Editing a minibinder against a four helix bundle protein

The surface this binder covers is mostly helical, a spread of aliphatic and aromatic side chains with charged and polar residues among them. It belongs to a four helix bundle protein from the Bacteroidota/Chlorobiota group, and the sequence shown may be just one domain.

Target sequence: MDFREARELFEELSRTRQQELLADLIESAVRYARIRANWYLADPEGRREMEELRTRAHNALIDNFNILARNMRKEGEDIGWWQRLGQNRQRIGDFACYIHCILGLKAG

Starting binder, 94 residues: SQEEKDEKGFRKFLYRVLKVGYLKQYEALLIKLMKLGFTPEEIDKEYKPVNKKIFKVLKAFGEGKISMDELIKKMKELNKESDKIKEKFLKAKS

Modelled complex:
């Protein structure tokens, strides 16, 4: 599939509610992954300064993850794996970092 | 087993996310290069080989044909190819 074909498919899909929710999830995942990377690089004072920001970004990611999962369930998809993953904040955070890593996005 | 079903579900979900994520990244890149004066046709011509490889790798992961570790390794190399193409365009305008 060349880019033109992929772009046409994406434009067609962007009219769906699930596509909007995927975009929200990706944005919150990238934002969280960047904050978490910066937190790991910071000294203890920097970590304390970022802690509330990191927590809010983590919660926003979890919210978007849950919203998308509910939509998938409404569409008839099996979300049993979600029920087990979604109860673990660390695994959701790790998931966001996988997205950031695989897409090759630069740490902030 | 339940772990196998969960892994399959996770893999399919992640493939869906990554496909959308890459398309949005490329769209943003296309807009940036078009603002520098390049046509979409010029840009697509240079990126077509690496884009085909990326979508094949993402699809293979979603189908369970490659592991997460293999996906990460392949995407690191493909992102380097993409970066070289971007640098080529940016140098041509400077």

The binder meets the target mainly through helix 1, with further contacts from helices 2 and 3. All structures and binding changes here are computed predictions, not measurements. Each candidate is made from the best design so far, called the reference, and is compared with it.

1. Is K24L+K35R tolerated without loss of predicted affinity? Yes, and predicted affinity even improves. On binder helix 1, L24 lies against target F10 and A23, as the lysine does in the reference. Leucine plausibly suits these nonpolar neighbours better because it brings no charge. Binder position 35 has no lasting contact as either lysine or arginine, but the edits come together, so neither can take sole credit. Both enter the reference.

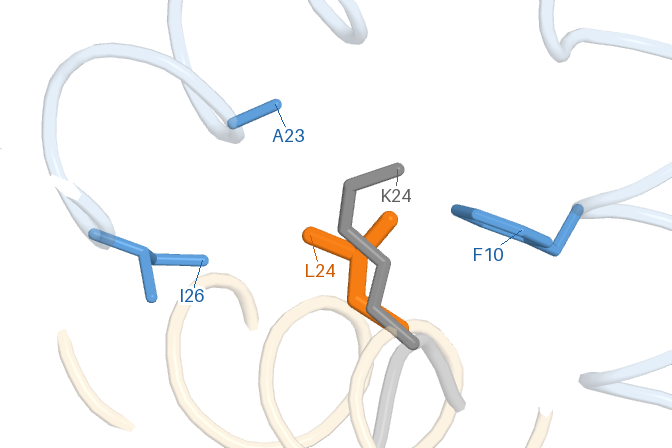
K24L near target F10, A23 and I26, with the old side chain gray, the new one orange and target residues blue. Dashes in these pictures mark polar contacts in a single prediction; the text goes by what most predictions agree on, which may be fewer bonds.

2. Is the L23W+M75G candidate predicted to be a stronger binder than the reference? No, weaker. Binder L23 reaches target F3, A6, R7 and F10, whereas the bulkier tryptophan keeps only F10. On helix 3, glycine removes the contact between binder M75 and target I102 and may also loosen the helix. Either edit could account for the decline, and neither is kept.

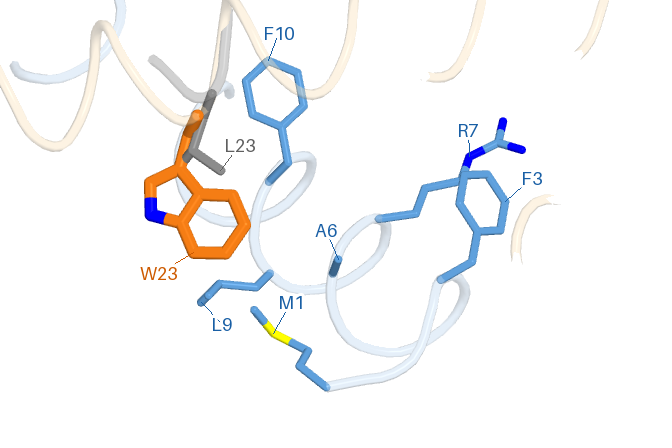
L23W beside target F3, A6, R7 and F10.

3. Would E27A be a step backward for this binder? Yes, modelled binding worsens. Binder E27, on helix 1, only grazes target F10, and alanine loses even that. Nearby, binder Y22 parts from target F3, and binder L23 from target F3 and R7, although binder D44 picks up F3. The glutamate may help position its neighbours, since its own slim contact explains little. It stays in the reference.

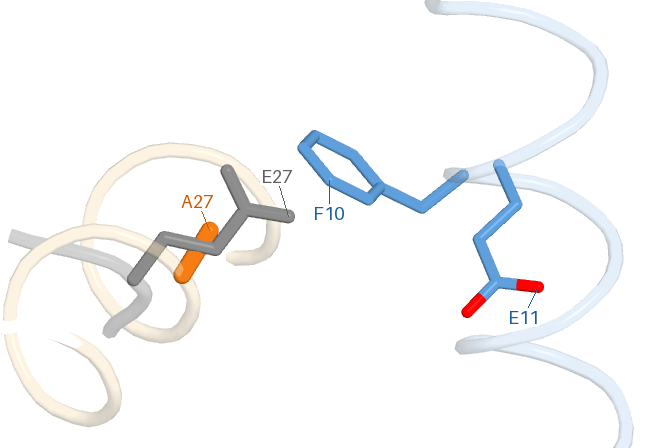
E27A with target F10 and E11.

4. Does L18Q cost us anything in predicted binding to the target? Yes, a great deal is lost. Binder L18, on helix 1, rests against target I102 and L103, while glutamine holds only I102. The likely problem is a polar amide placed among hydrocarbon side chains that offer it no hydrogen bonds. The reference keeps its leucine.

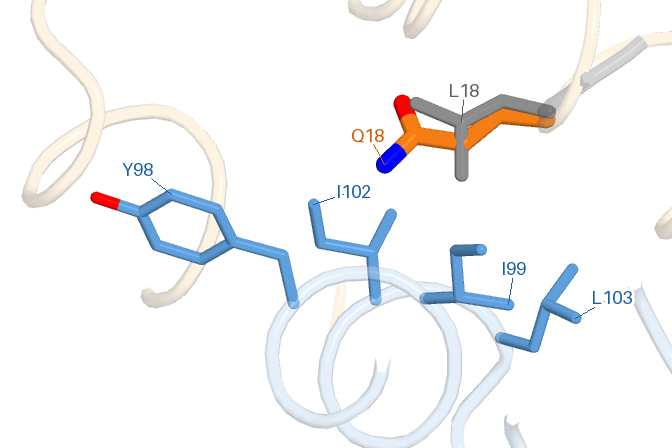
L18Q among target Y98, I99, I102 and L103.

5. True or false: with F10L+Q25I, the binder is no longer expected to bind as well as the reference? False; it is now predicted to bind better. On helix 1, binder L10 keeps the phenylalanine's contacts with target W81 and F95 and adds L85. Binder I25 stays against target L103 and trades the glutamine's contact with target K106 for L105. Elsewhere, binder L18 gains target I99, and binder M68 gains target F95. A better nonpolar fit at either edited site could explain the gain, and both edits are carried forward.

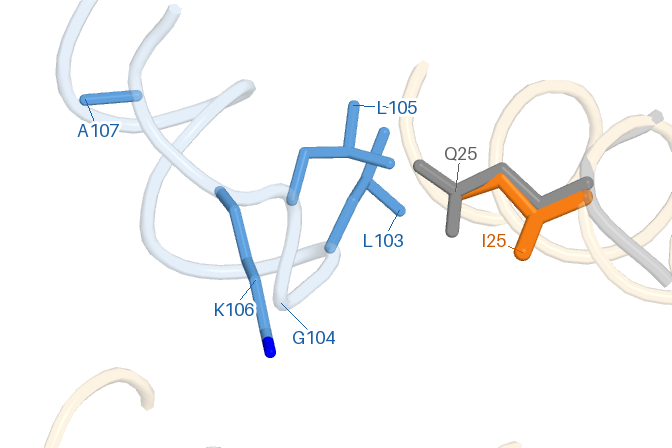
Q25I alongside target L103, L105 and K106.

6. Is L18D+F55I tolerated without loss of computed affinity? No, it falls sharply. Binder D18 forms a hydrogen bond with target Y98 but gives up the leucine's contacts with target I99, I102 and L103. That bond probably cannot repay the cost of bringing a charge into a hydrophobic patch. Binder position 55, on helix 2, has no stable contact before or after, though an indirect effect is possible. Both edits are dropped.

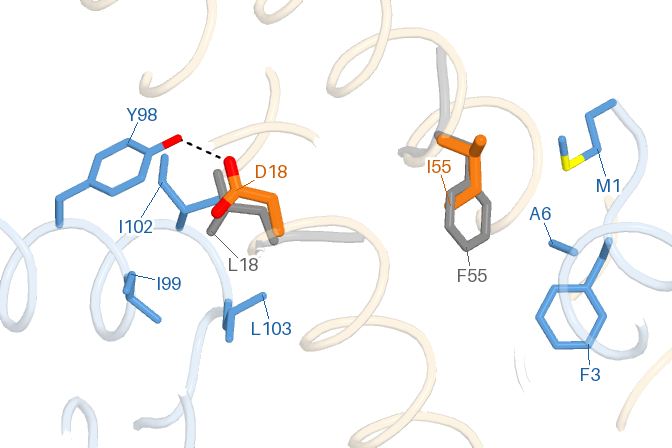
L18D+F55I with target F3, A6, Y98, I99, I102 and L103.

7. Is the G21F candidate a stronger binder than the reference in the prediction? No, it is much weaker. Binder G21, on helix 1, sits just within reach of target I26 and L103. With phenylalanine the binder cannot be placed reliably, so there are no new contacts to interpret. One reasonable inference is that the helix passes too close to the target here to admit a ring. Glycine is retained.

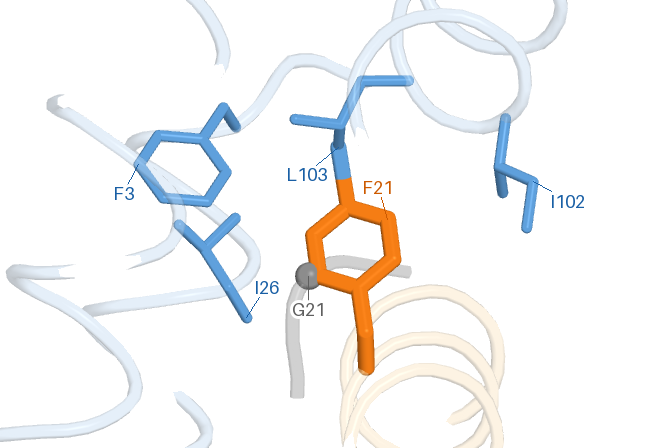
G21F with target F3, I26, I102 and L103.

8. Would F13H+L30R be a step backward? Yes, predicted binding worsens greatly. Binder F13, on helix 1, nestles among target L25, F65, L68, M72 and W81. The smaller, more polar histidine meets only target W81 and W82, leaving most of that hydrophobic cluster behind. Binder position 30 has no consistent partner in either form, so F13H is the likelier cause, although it is not tested alone. The reference stands.

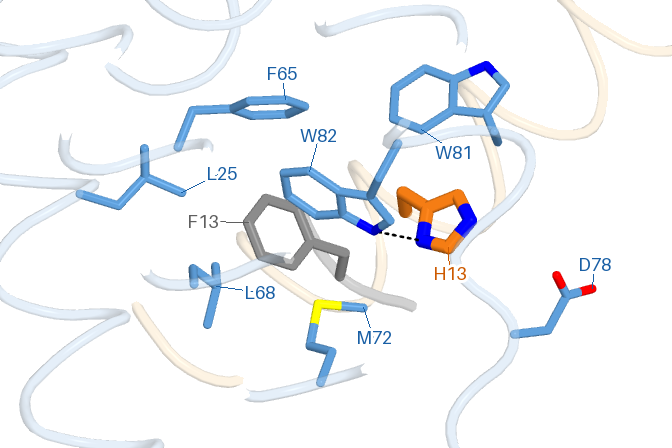
F13H among target L25, F65, L68, M72, W81 and W82.

9. Does Y26D+E27N cost us anything in modelled binding? Yes, the loss is large. On helix 1, binder D26 makes a salt bridge to target K106, where the tyrosine has no regular partner. Binder E27 leans on target F10 in the reference, but asparagine merely brushes target R7. Binder Y22 gains target I102 and L103, while binder I25 loses target L105 and binder I72 loses target Y98. This suggests a shift in seating for which the new contacts do not compensate. Neither edit is adopted.

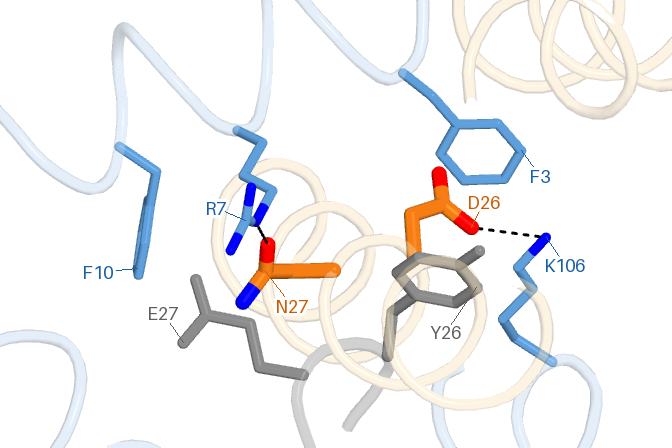
Y26D+E27N near target F3, R7, F10 and K106.

10. True or false: with L18N+E27D, predicted binding falls short of the reference? True, the candidate is expected to bind less well. Binder N18 keeps target I102 but loses I99 and L103, consistent with a need for a nonpolar side chain there. Binder D27 exchanges contact with target F10 for a salt bridge to target R7. The decline is milder than with L18Q, but the pairing leaves open whether the bridge softens it. Both edits are set aside.

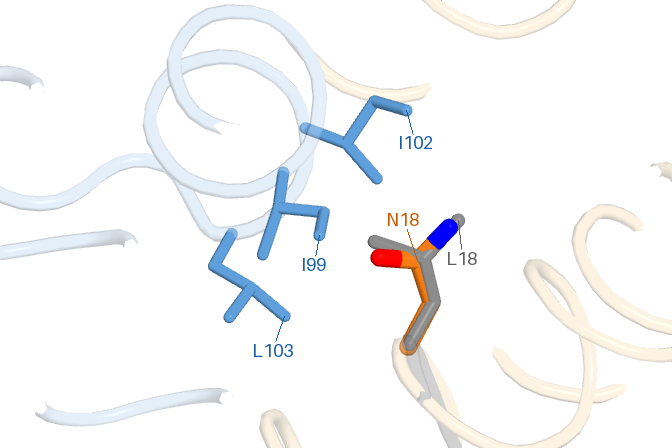
L18N facing target I99, I102 and L103.

11. Is E27P+L71I tolerated without loss of predicted affinity? No, affinity is lost. Proline at binder position 27 gives up target F10 and, lacking a backbone amide hydrogen, may disturb helix 1. On helix 3, binder position 71 touches target I102 as either leucine or isoleucine. Proline is the more obvious suspect, but the altered branching could also matter. The reference is unchanged.

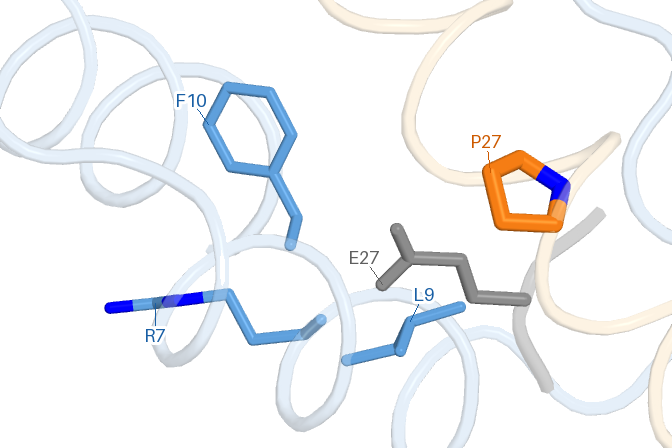
E27P near target R7, L9 and F10.

12. Is the Y22H+L71F candidate expected to bind more strongly than the reference? No, far more weakly. Binder position 22, on helix 1, skims target L103 with either ring, and binder F71 meets target I102 as the leucine does. Binder M68, however, loses target F95 and Y98. The larger side chain at position 71 might displace that part of helix 3, but the edited residues' own contacts do not explain the drop. Neither edit is kept.

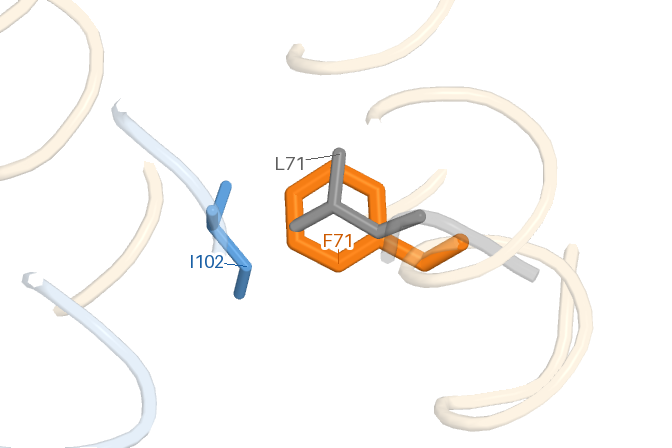
L71F beside target I102.

13. Would V20H be a step backward for this binder? No, it is a step forward in predicted binding. On helix 1, binder V20 contacts target L22 and I26. Histidine keeps target L22, lets go of I26, and lies against target Q19 while hydrogen bonding to its backbone. A ring that offers both surface contact and a directed polar bond seems to suit this spot better than a small hydrocarbon. V20H joins the reference.

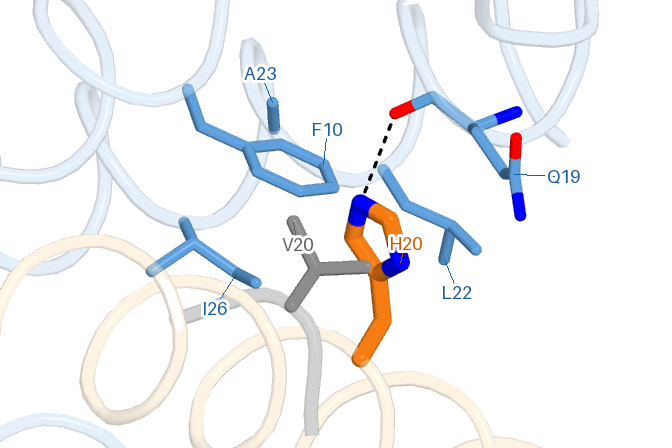
V20H with target Q19, L22, A23 and I26.

14. Does H20V+K86E cost us anything in computed binding? Yes, binding is lost. Returning to valine restores contact with target I26 but removes both the contact and the hydrogen bond with target Q19. Binder position 86, on helix 3, has no persistent contact with either charge. K86E may contribute, yet the result agrees with the preference for histidine that candidate 13 isolates. The reference keeps H20 and K86.

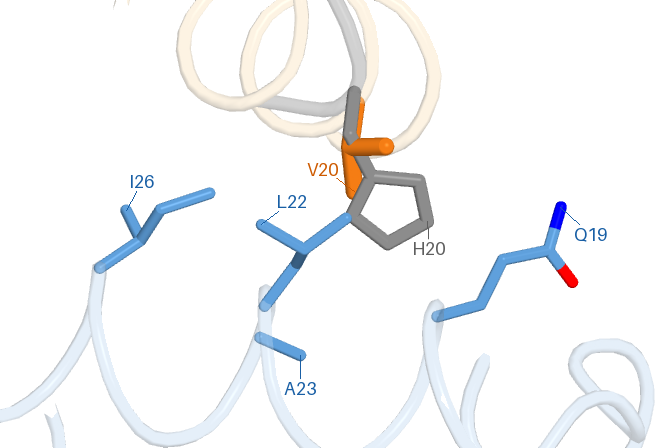
H20V with target Q19, L22, A23 and I26.

15. True or false: with Y22W+K76A, the binder is no longer predicted to bind as well as the reference? False; modelled binding is about the same. Binder W22, like the tyrosine, makes only glancing contact with target L103. On helix 3, alanine removes a faint touch between binder K76 and target C101. Both positions appear peripheral, although opposing effects could cancel. With no clear gain, the edits are not carried forward.

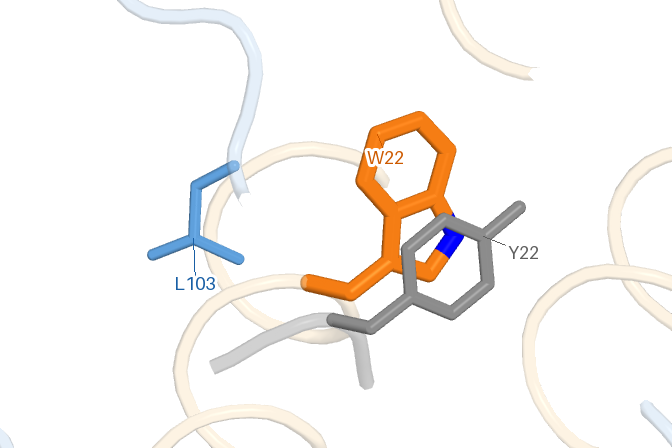
Y22W next to target L103.

16. Is R16F tolerated without loss of modelled affinity? No, it drops steeply. Binder R16, on helix 1, hydrogen bonds to target Q18, forms a salt bridge with target E77 and lies along target L22. Phenylalanine touches target Q18 and L22 but can make neither polar link, and binder H20 also loses its hold on target Q19. This region apparently needs arginine's charge and hydrogen bonding more than extra hydrophobic surface. R16 stays.

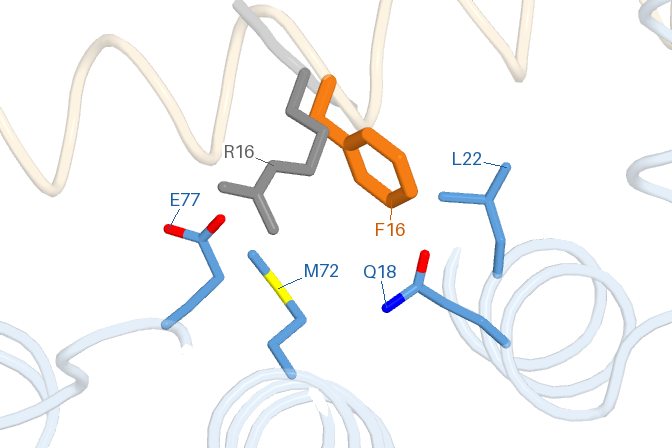
R16F among target Q18, L22, M72 and E77.

17. Is the L18G candidate predicted to be a stronger binder than the reference? No, much weaker. In place of the leucine's contacts with target I99, I102 and L103, glycine scarcely reaches target Y98 and I102. No polar side chain is introduced this time, which suggests that leucine's nonpolar bulk matters in itself, though glycine may also destabilize the helix. The edit is discarded.

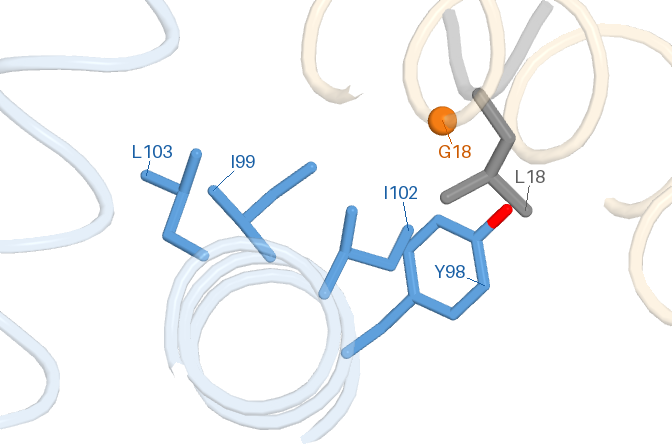
L18G facing target Y98, I99, I102 and L103.

18. Does L10I+L71Y cost us anything in predicted binding? Yes, it costs heavily. Binder I10 retains target W81 and F95 but misses L85, which leucine reaches. Binder Y71 still meets target I102, while binder I25 loses target L105. Both candidates with a ring at binder position 71 fare very poorly, hinting at crowding, but each carries a second edit, so the cause is unresolved. Both leucines remain.

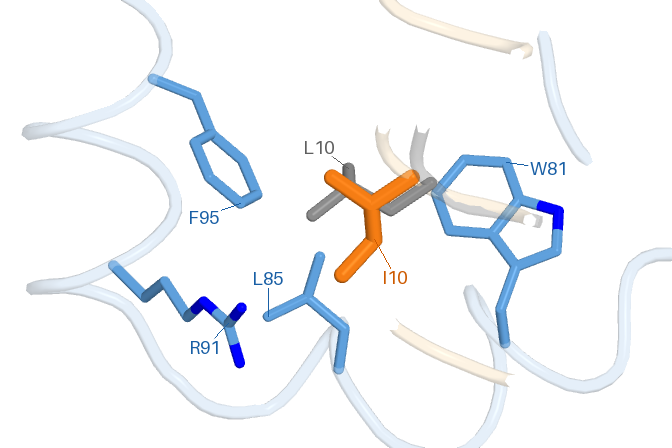
L10I near target W81, L85, R91 and F95.

19. True or false: with L10A+G21F, the binder is no longer expected to match the reference? True, it is predicted to bind far less well. In the reference, binder L10 contacts target W81, L85 and F95, and binder G21 lies close to target F3, I26 and L103. The candidate yields no trustworthy arrangement to compare. G21F alone does the same in candidate 7, so it is probably sufficient here, and the effect of L10A cannot be read. Neither edit is kept.

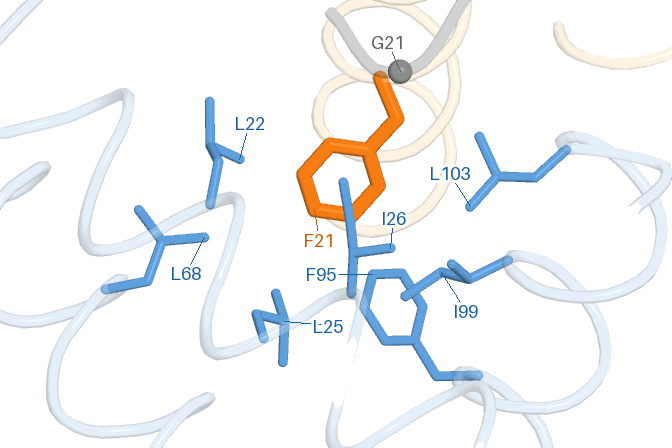
G21F with target L22, L25, I26, F95, I99 and L103.

The best design overall is candidate 13, which carries F10L+V20H+K24L+Q25I+K35R. It is predicted to bind much better than the starting binder, and its interface is modelled with confidence.

Final sequence: SQEEKDEKGLRKFLYRVLKHGYLLIYEALLIKLMRLGFTPEEIDKEYKPVNKKIFKVLKAFGEGKISMDELIKKMKELNKESDKIKEKFLKAKS

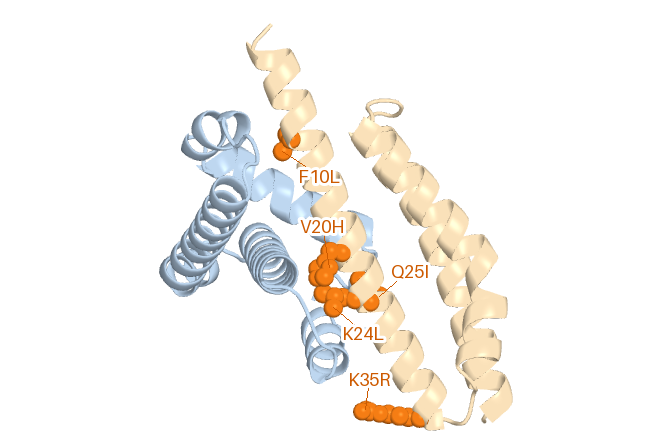
The whole final complex, with the target pale blue, the binder pale orange and the side chains that differ from the start as orange spheres.

For this target, the predictions favor a largely hydrophobic face along binder helix 1. The best supported choice is leucine at position 18, against target I99, I102 and L103. Binder F13 fills the cluster around target F65, L68 and W81. Aliphatic side chains appear to suit binder position 10 by target W81, L85 and F95, position 24 by target F3 and F10, and position 25 by target L103 and L105. On helix 3, binder L71 and M75 cover target I102. Apart from position 18, these preferences rest on paired edits.

The predictions also favor polar residues where they have specific partners: binder R16 with target Q18 and E77, and binder H20 with the backbone of target Q19. Glutamate is preferred at binder position 27, for less obvious reasons, and position 21 is best left as glycine. They argue against polar, charged or absent side chains at binder position 18, against phenylalanine at 16 or 21, and, more tentatively, against histidine at 13 or an aromatic ring at 71.